User: What surface of the target does the binder cover?

Reply: A mostly helical patch, mixing charged and nonpolar side chains, on a putative nucleotidyltransferase from Clostridiaceae. All structures and binding changes here are computational predictions, not observations.

User: The target is: MQDYVLNEIKEIAIKYEVEKVVLFGSRARGDHSETSDYDIAIFEKDLSLISKTLLCSDIEEIHTLKKIDVVFVNKDLNDKVMENIKNEGVVIYEQARNQTD

The starting nanobody, numbered sequentially along its chain, is: QVQLVESGGGLVQAGGSLRLSCAASGYISSINYMGWYRQAPGKERELVAGISLRRGRTYYADSVKGRFTISRDNAKNTVYLQMNSLKPEDTAVYYCAAWRRLSPDPAYWGQGTQVTVSS

Predicted complex (target, then binder):
């Protein structure tokens, strides 16, 4: 992966042990401009509120002028956003699964 | 490499207020988040409030929301916990903690300051 911002997000995801990180929106479709936002979906199971807060804080400190929009995937997530994630999302990080699920 | 020194604890009547301070010294550039834990006798240490050092993003435990306020004075490298409407249940040793970037657990701890709330 050659995108600096995505590499930094992957490093953060590893440290907080999130399950999966998906890039969606225009950068995932490939129709973005250089100034387009990063749209990031985070899948996690048991992250505490403080861990989510620390994760967001570390993302905000990534050395970029581009906006990074983070959503945590849960039952209250907007249906349109979920469709975008499902239809166009690119997985940039995913934990190895233990055994068969 | 980072030292944390708490102050401001003491005895206060229920309904009263206290302000805790935590002064950070040493290699301050290595930390990006500070907060307050508390531990009552016979209980596990719990995080009650936290603040990010660059942008001021805050965290509060449900048990203290609306009563406690965390803030930072950048010029003094000091974090404050304003505790209002104190209850006997808030009685605990309060510990300052600091996190390094990319770490979900605190790297540095203060010695603790006692807060006692009498009925």
């Amino acid at each position: 992966m050659q995108d600096y911002v995505l590499n930094e997000i992957k490093e953060i995801a590893i440290k907080y042990e999130v399950e999966k990180v998906v890039l969606f929106g225009s950068r995932a479709r490939g129709d973005h401009s250089e100034t387009s936002d990063y749209d990031i979906a985070i899948f996690e199971k048991d992250l505490s509120l403080i861990s989510k807060t620390l994760l967001c804080s570390d993302i905000e400190e990534i050395h970029t002028l581009k906006k990074i929009d983070v959503v945590f995937v849960n039952k209250d997530l907007n249906d349109k956003v979920m469709e975008n994630i499902k239809n166009e999302g690119v997985v940039i990080y995913e934990q190895a699964r233990n055994q068969t699920d | 490499q980072v030292q944390l020194v708490e102050s401001g604890g003491g005895l206060v009547q229920a309904g009263g207020s206290l302000r805790l301070s935590c002064a950070a010294s040493g290699y301050i550039s290595s930390i990006n988040y500070m907060g307050w834990y508390r531990q009552a006798p016979g209980k596990e240490r719990e995080l009650v409030a936290g603040i990010s050092l660059r942008r001021g993003r805050t965290y509060y435990a449900d048990s203290v929301k609306g009563r406690f306020t965390i803030s930072r004075d950048n010029a003094k490298n000091t974090v404050y916990l304003q505790m209002n409407s104190l209850k006997p249940e808030d009685t605990a040793v309060y510990y300052c903690a600091a996190w390094r970037r990319l770490s979900p657990d605190p790297a540095y701890w203060g010695q603790g300051t006692q807060v006692t709330v009498s009925s």

Does swapping in Y33R in its CDR1 and R54S in its CDR2 favour binding or disfavour it?

Reply: The pair is predicted to disfavour it, so the start stays. Neither design has a reliable pose, leaving no contacts to explain the drop.

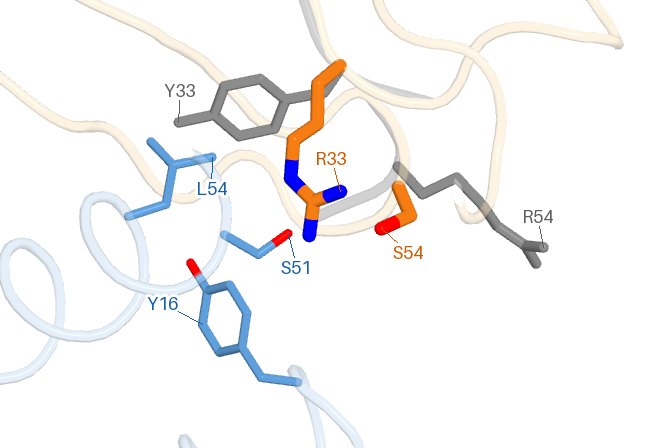
Y33R and R54S near target Y16, S51 and L54, old binder overlaid on the new pose, with old side chains gray, new ones orange and target residues blue. Only one of the repeated predictions is pictured each time, with dashes for its possible hydrogen bonds; the text goes by what most predictions agree on, which may be fewer bonds.

User: Is L102R, in CDR3, a neutral change?

Reply: No, it's predicted to be highly beneficial, and becomes the best design so far. A defined pose appears, with R102 forming a salt bridge to target E8, packing on target I12 and D58, and hydrogen bonding through its backbone to D58. Arginine probably suits this acidic pocket by adding a charged tip to a long stem.

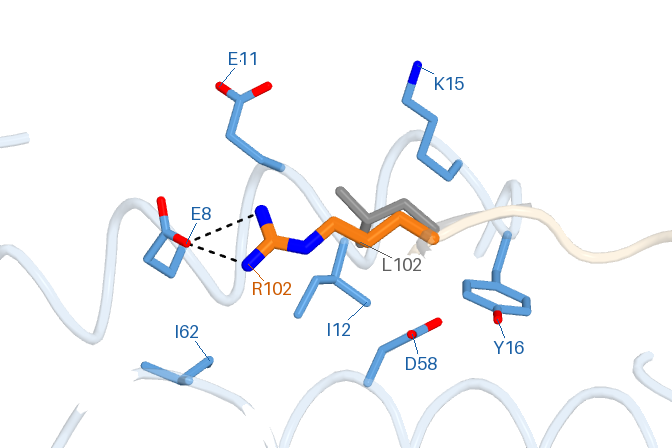
L102R among target E8, I12 and D58.

User: Is T58N in CDR2 with P104S in CDR3 a gain or a loss?

Reply: A large predicted loss. Binder T58 grazes target T53 and binder P104 rests on target Y16, but the variant has no dependable pose. Either swap could be responsible.

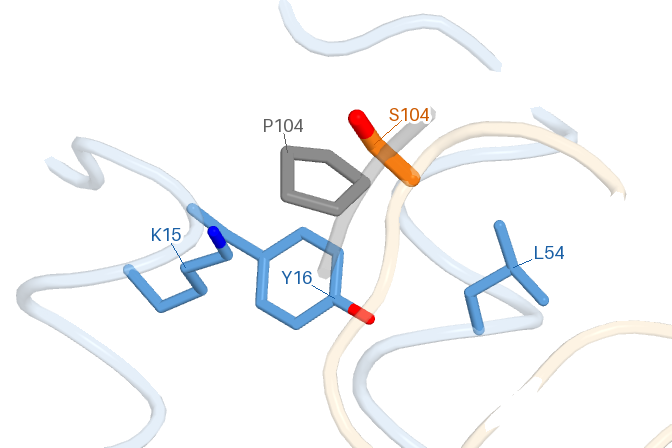
P104S beside target K15, Y16 and L54.

User: Is R54Q with R102Y predicted to strengthen or weaken binding?

Reply: To weaken it greatly. Binder Q54 packs on target E61, which R54 only brushes, and binder N32 and R55 gain hydrogen bonds. Y102 keeps the packing and backbone bond, but its link to target E8 becomes a hydrogen bond. Losing positive charge beside acidic residues may be the cost, though neither swap is isolated.

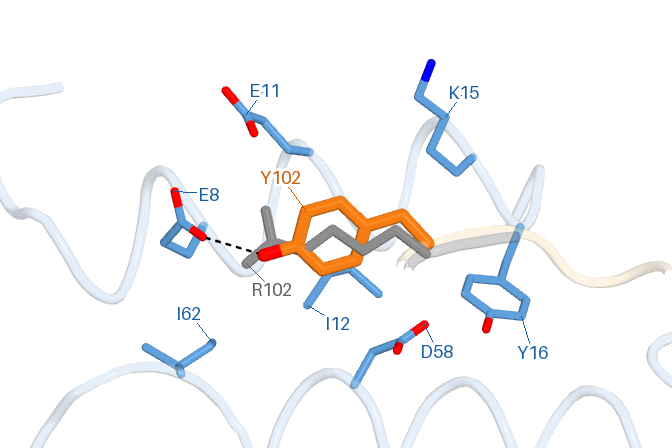
R102Y among target E8, I12, K15 and D58.

User: Which better describes Y33H with R57W in CDR2: a stronger binder than the best design so far, or a weaker one?

Reply: A much weaker one, by prediction, with no credible pose. Binder Y33 lies on target I50, T53 and L54, while binder R57 packs on target T53 and C56 and pairs with E60. The swaps put a more polar ring on a greasy patch and remove a charge, and either could hurt.

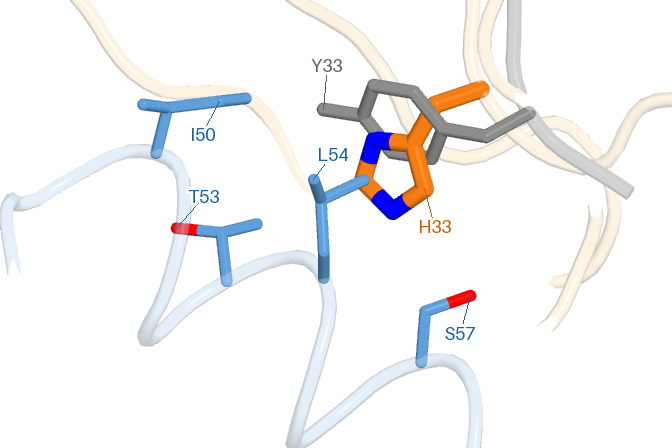
Y33H beside target I50, T53 and L54.

User: True or false: Y33F, R54H and R55H together would outperform the best design so far.

Reply: True, as modelled, and all three carry forward. Binder F33 keeps tyrosine's contacts without the hydroxyl. In CDR2, H54 packs on and hydrogen bonds to target E61, while H55 lies against target E60 as R55 does. The new bond may help, but the credit belongs to the group.

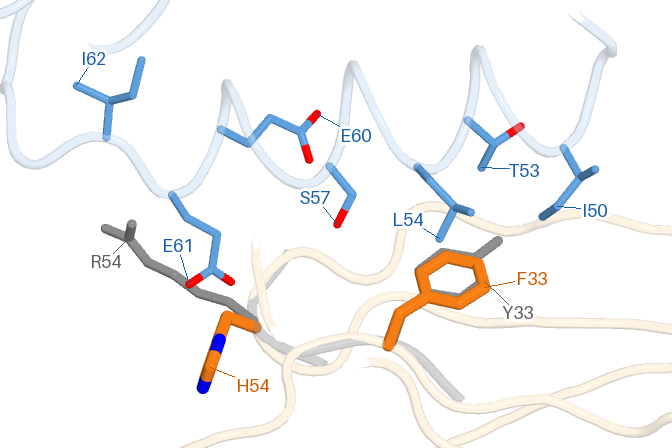
Y33F and R54H with target I50, T53, L54 and E61.

User: Does F33L with H54K favour binding or disfavour it?

Reply: It strongly disfavours predicted binding, and the pose becomes uncertain. Leucine may cover target I50, T53 and L54 less well than a ring, and lysine may not reproduce histidine's bond to target E61.

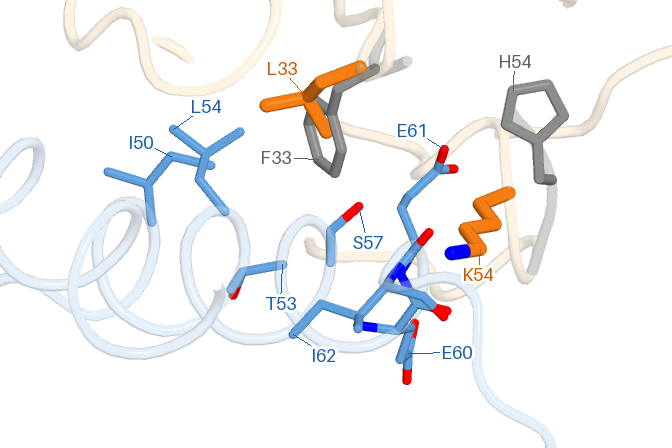
F33L and H54K overlaid on the earlier pose, near target I50, T53, L54 and E61.

User: Is combining S52L and R57H in CDR2 with W99G in CDR3 neutral?

Reply: No, it's computed to be very detrimental, leaving no trustworthy pose. The swaps add bulk where binder S52 skims target S57, remove the arginine paired with target E60, and strip a ring off target L54. Their effects can't be separated.

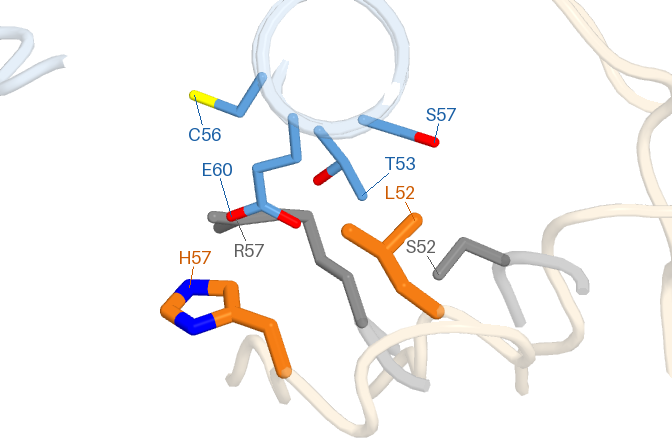
R57H and S52L near target T53, C56, S57 and E60.

User: Is F33L with W99S a gain or a loss?

Reply: A heavy predicted loss, without a settled pose. Both original rings pack on target L54, so shrinking them together plausibly leaves that nonpolar side chain poorly covered.

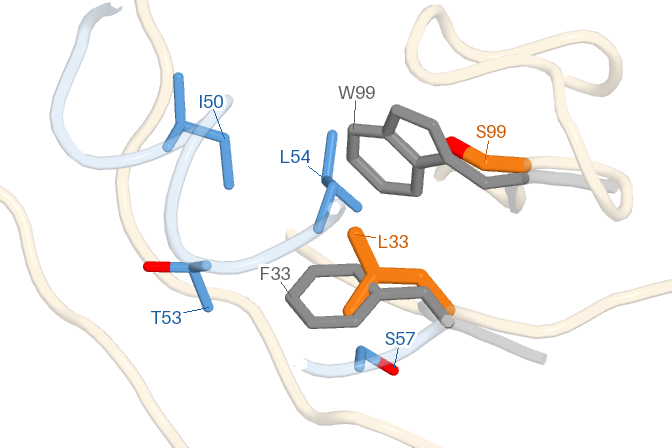
F33L and W99S overlaid on the earlier pose, near target I50, T53 and L54.

User: Is S52Y with R102G predicted to strengthen or weaken binding?

Reply: To weaken it sharply, with no reliable pose. Glycine cannot make the salt bridges that binder R102 now forms with target E8 and E11, but a bulky ring at binder position 52 could also be responsible.

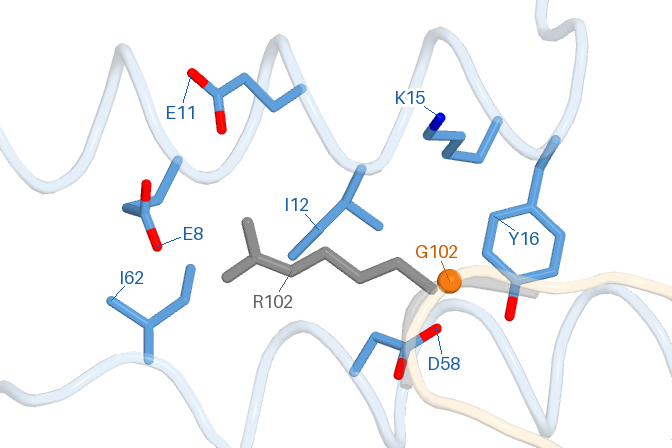
R102G overlaid on the earlier pose, near target E8, E11, I12 and D58.

User: Does R101L with P104S, both in CDR3, make a stronger binder or a weaker one?

Reply: Neither; it's predicted to bind about equally, and isn't kept. Binder L101 trades a salt bridge with target E61 for packing, and S104 still touches target Y16. That bridge seems dispensable, and suspicion for the earlier loss shifts toward T58N, although the background differs.

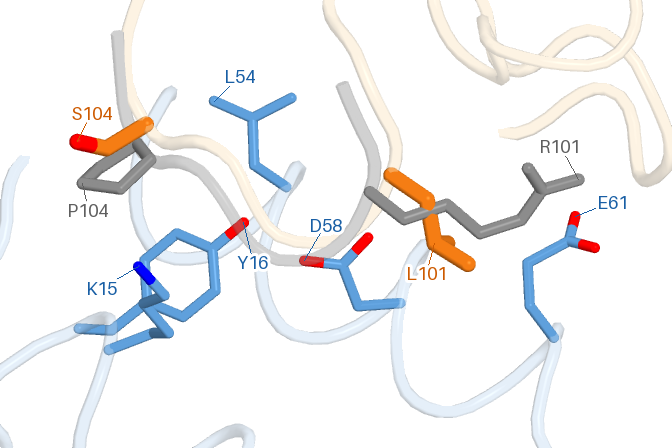
P104S and R101L beside target Y16 and E61.

User: True or false: R102K would outperform the best design so far.

Reply: False, it's expected to underperform. Lysine keeps the salt bridges to target E8 and E11 and the backbone bond, but stops packing on target D58, despite new packing on E11. Charge alone seems insufficient; arginine's broad, flat tip may fit better.

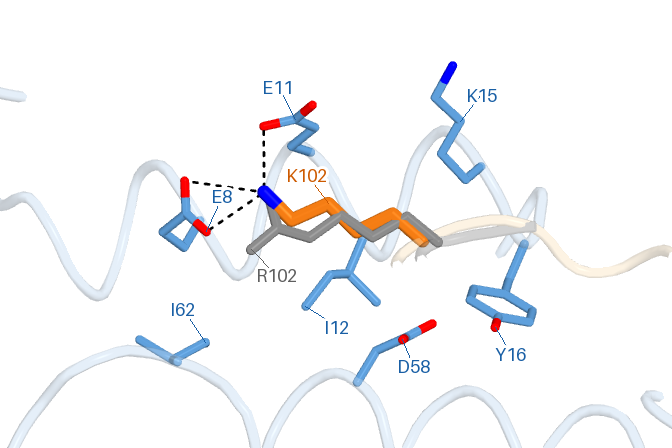
R102K among target E8, E11, I12 and D58.

User: Does N32F in CDR1 with Y59L in CDR2 favour binding or disfavour it?

Reply: It favours predicted binding, and both swaps join the best design so far. Binder N32 hydrogen bonds to target D58, whereas F32 spreads across target L54, S57, D58 and E61. Binder L59 keeps target L49 and I50 and adds T53. Elsewhere, binder H55 gains a hydrogen bond to target E61 and W99 reaches target I50, though R102 stops packing on D58. Broader nonpolar coverage is a likely reason for the pair's gain.

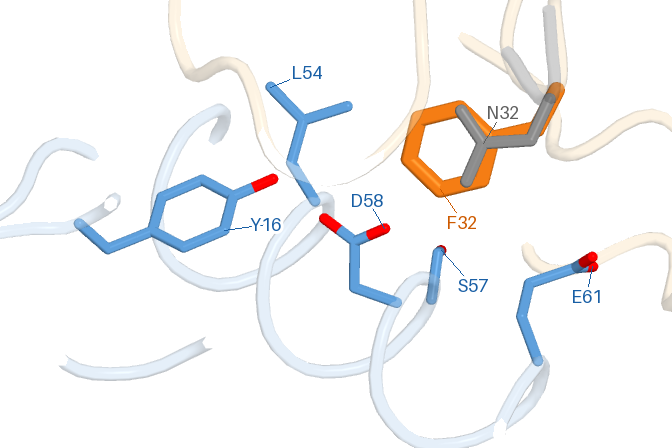
N32F against target L54, S57, D58 and E61.

User: Is F32N with R57Y and R101K neutral?

Reply: No, it's modelled as severely detrimental, and the pose shifts. Binder N32 makes hydrogen bonds in place of the ring's broad packing, Y57 moves toward target I68, D69 and V70, and the salt bridges from binder positions 57 and 101 disappear. Binder F33 also leaves target I50 and L54, so the new contacts apparently fail to replace the old.

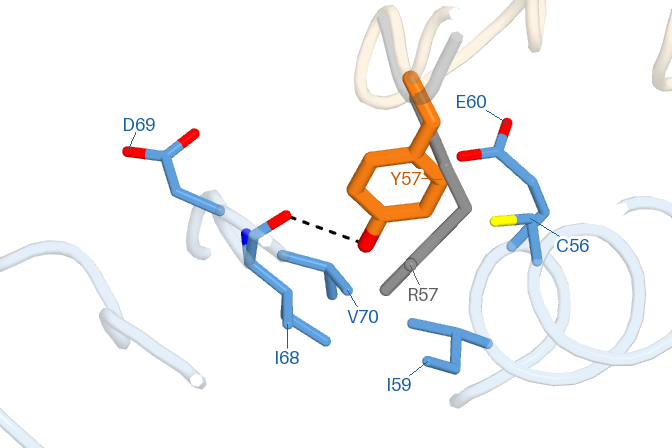
R57Y near target C56, I68, D69 and V70, with the old binder overlaid on the new pose.

User: Is F33R with R57K and L59F a gain or a loss?

Reply: A large computed loss, again with a shifted pose. Binder R33 pairs with target D58 but leaves I50 and T53. Binder K57 keeps the bridge to target E60 but loses T53 and C56, and F59 leaves target L49 and I50. Binder F32 loses most of its packing too. A new salt bridge seems poor compensation for uncovering the nonpolar patch.

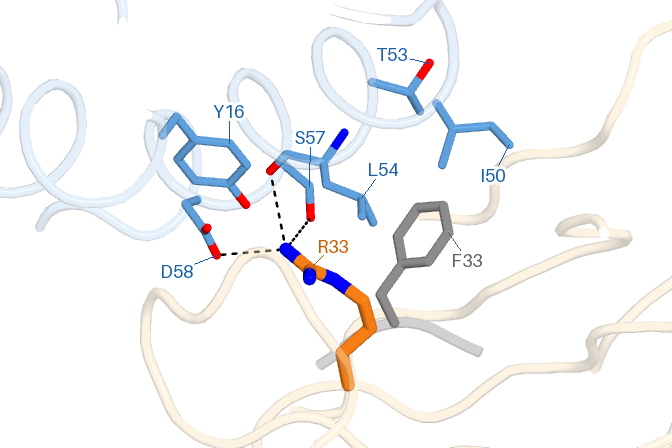
F33R near target L54, S57 and D58.

User: Is H55N predicted to strengthen or weaken binding?

Reply: To weaken it greatly. Binder H55 packs on target E60 and hydrogen bonds to E61, while N55 only grazes target S57 and E60. Binder H54 also loses its bond to E61, and F32 and R57 lose some packing, suggesting that the ring helps seat its neighbours.

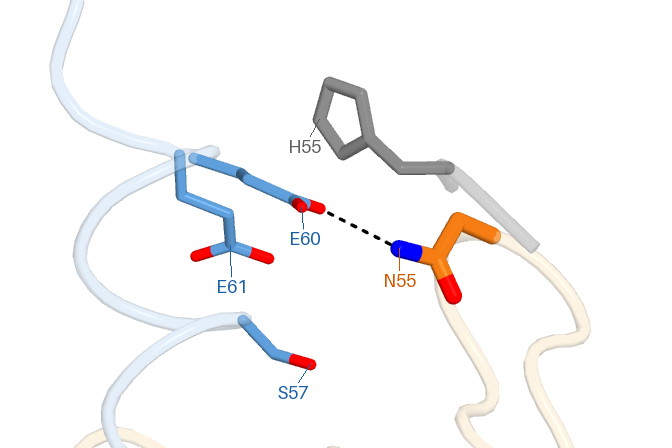
H55N near target S57, E60 and E61.

User: Does S52Y alone make a stronger binder or a weaker one?

Reply: A far weaker one, by prediction, with no convincing pose. Binder S52 only just reaches target S57, yet every variant enlarging it loses the pose. There is probably little room here, which also means the earlier loss can't be pinned on R102G.

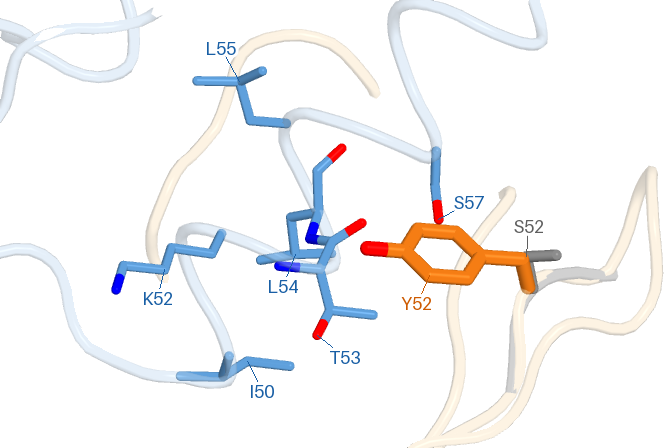
S52Y overlaid on the earlier pose, near target T53, L54 and S57.

User: Which design is best overall?

Reply: The one carrying N32F, Y33F, R54H, R55H, Y59L and L102R, which has a confidently modelled interface and is predicted to bind far better than the start: QVQLVESGGGLVQAGGSLRLSCAASGYISSIFFMGWYRQAPGKERELVAGISLHHGRTLYADSVKGRFTISRDNAKNTVYLQMNSLKPEDTAVYYCAAWRRRSPDPAYWGQGTQVTVSS

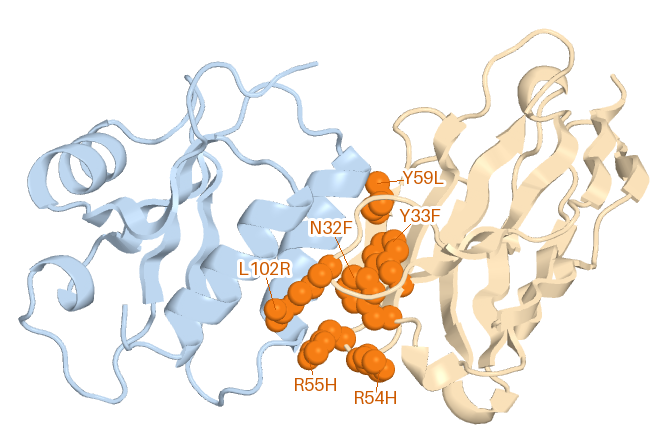
The final complex, with the target pale blue, the binder pale orange and side chains that differ from the start as orange spheres.

User: What does this target want from a binder?

Reply: The predictions favour nonpolar cover over the target's L49, I50, T53 and L54, supplied by rings at binder positions 32, 33 and 99 and leucine at 59, though these are only varied alongside other swaps. Around that patch, they favour partners for the target's acids: arginine at binder 102 for E8, arginine at 57 for E60, and histidines at 54 and 55 for E61. Binder positions 101 and 104 look more tolerant.

They disfavour bulk at binder position 52, asparagine at 55, lysine in place of R102, and combinations that shrink the central rings or make them polar.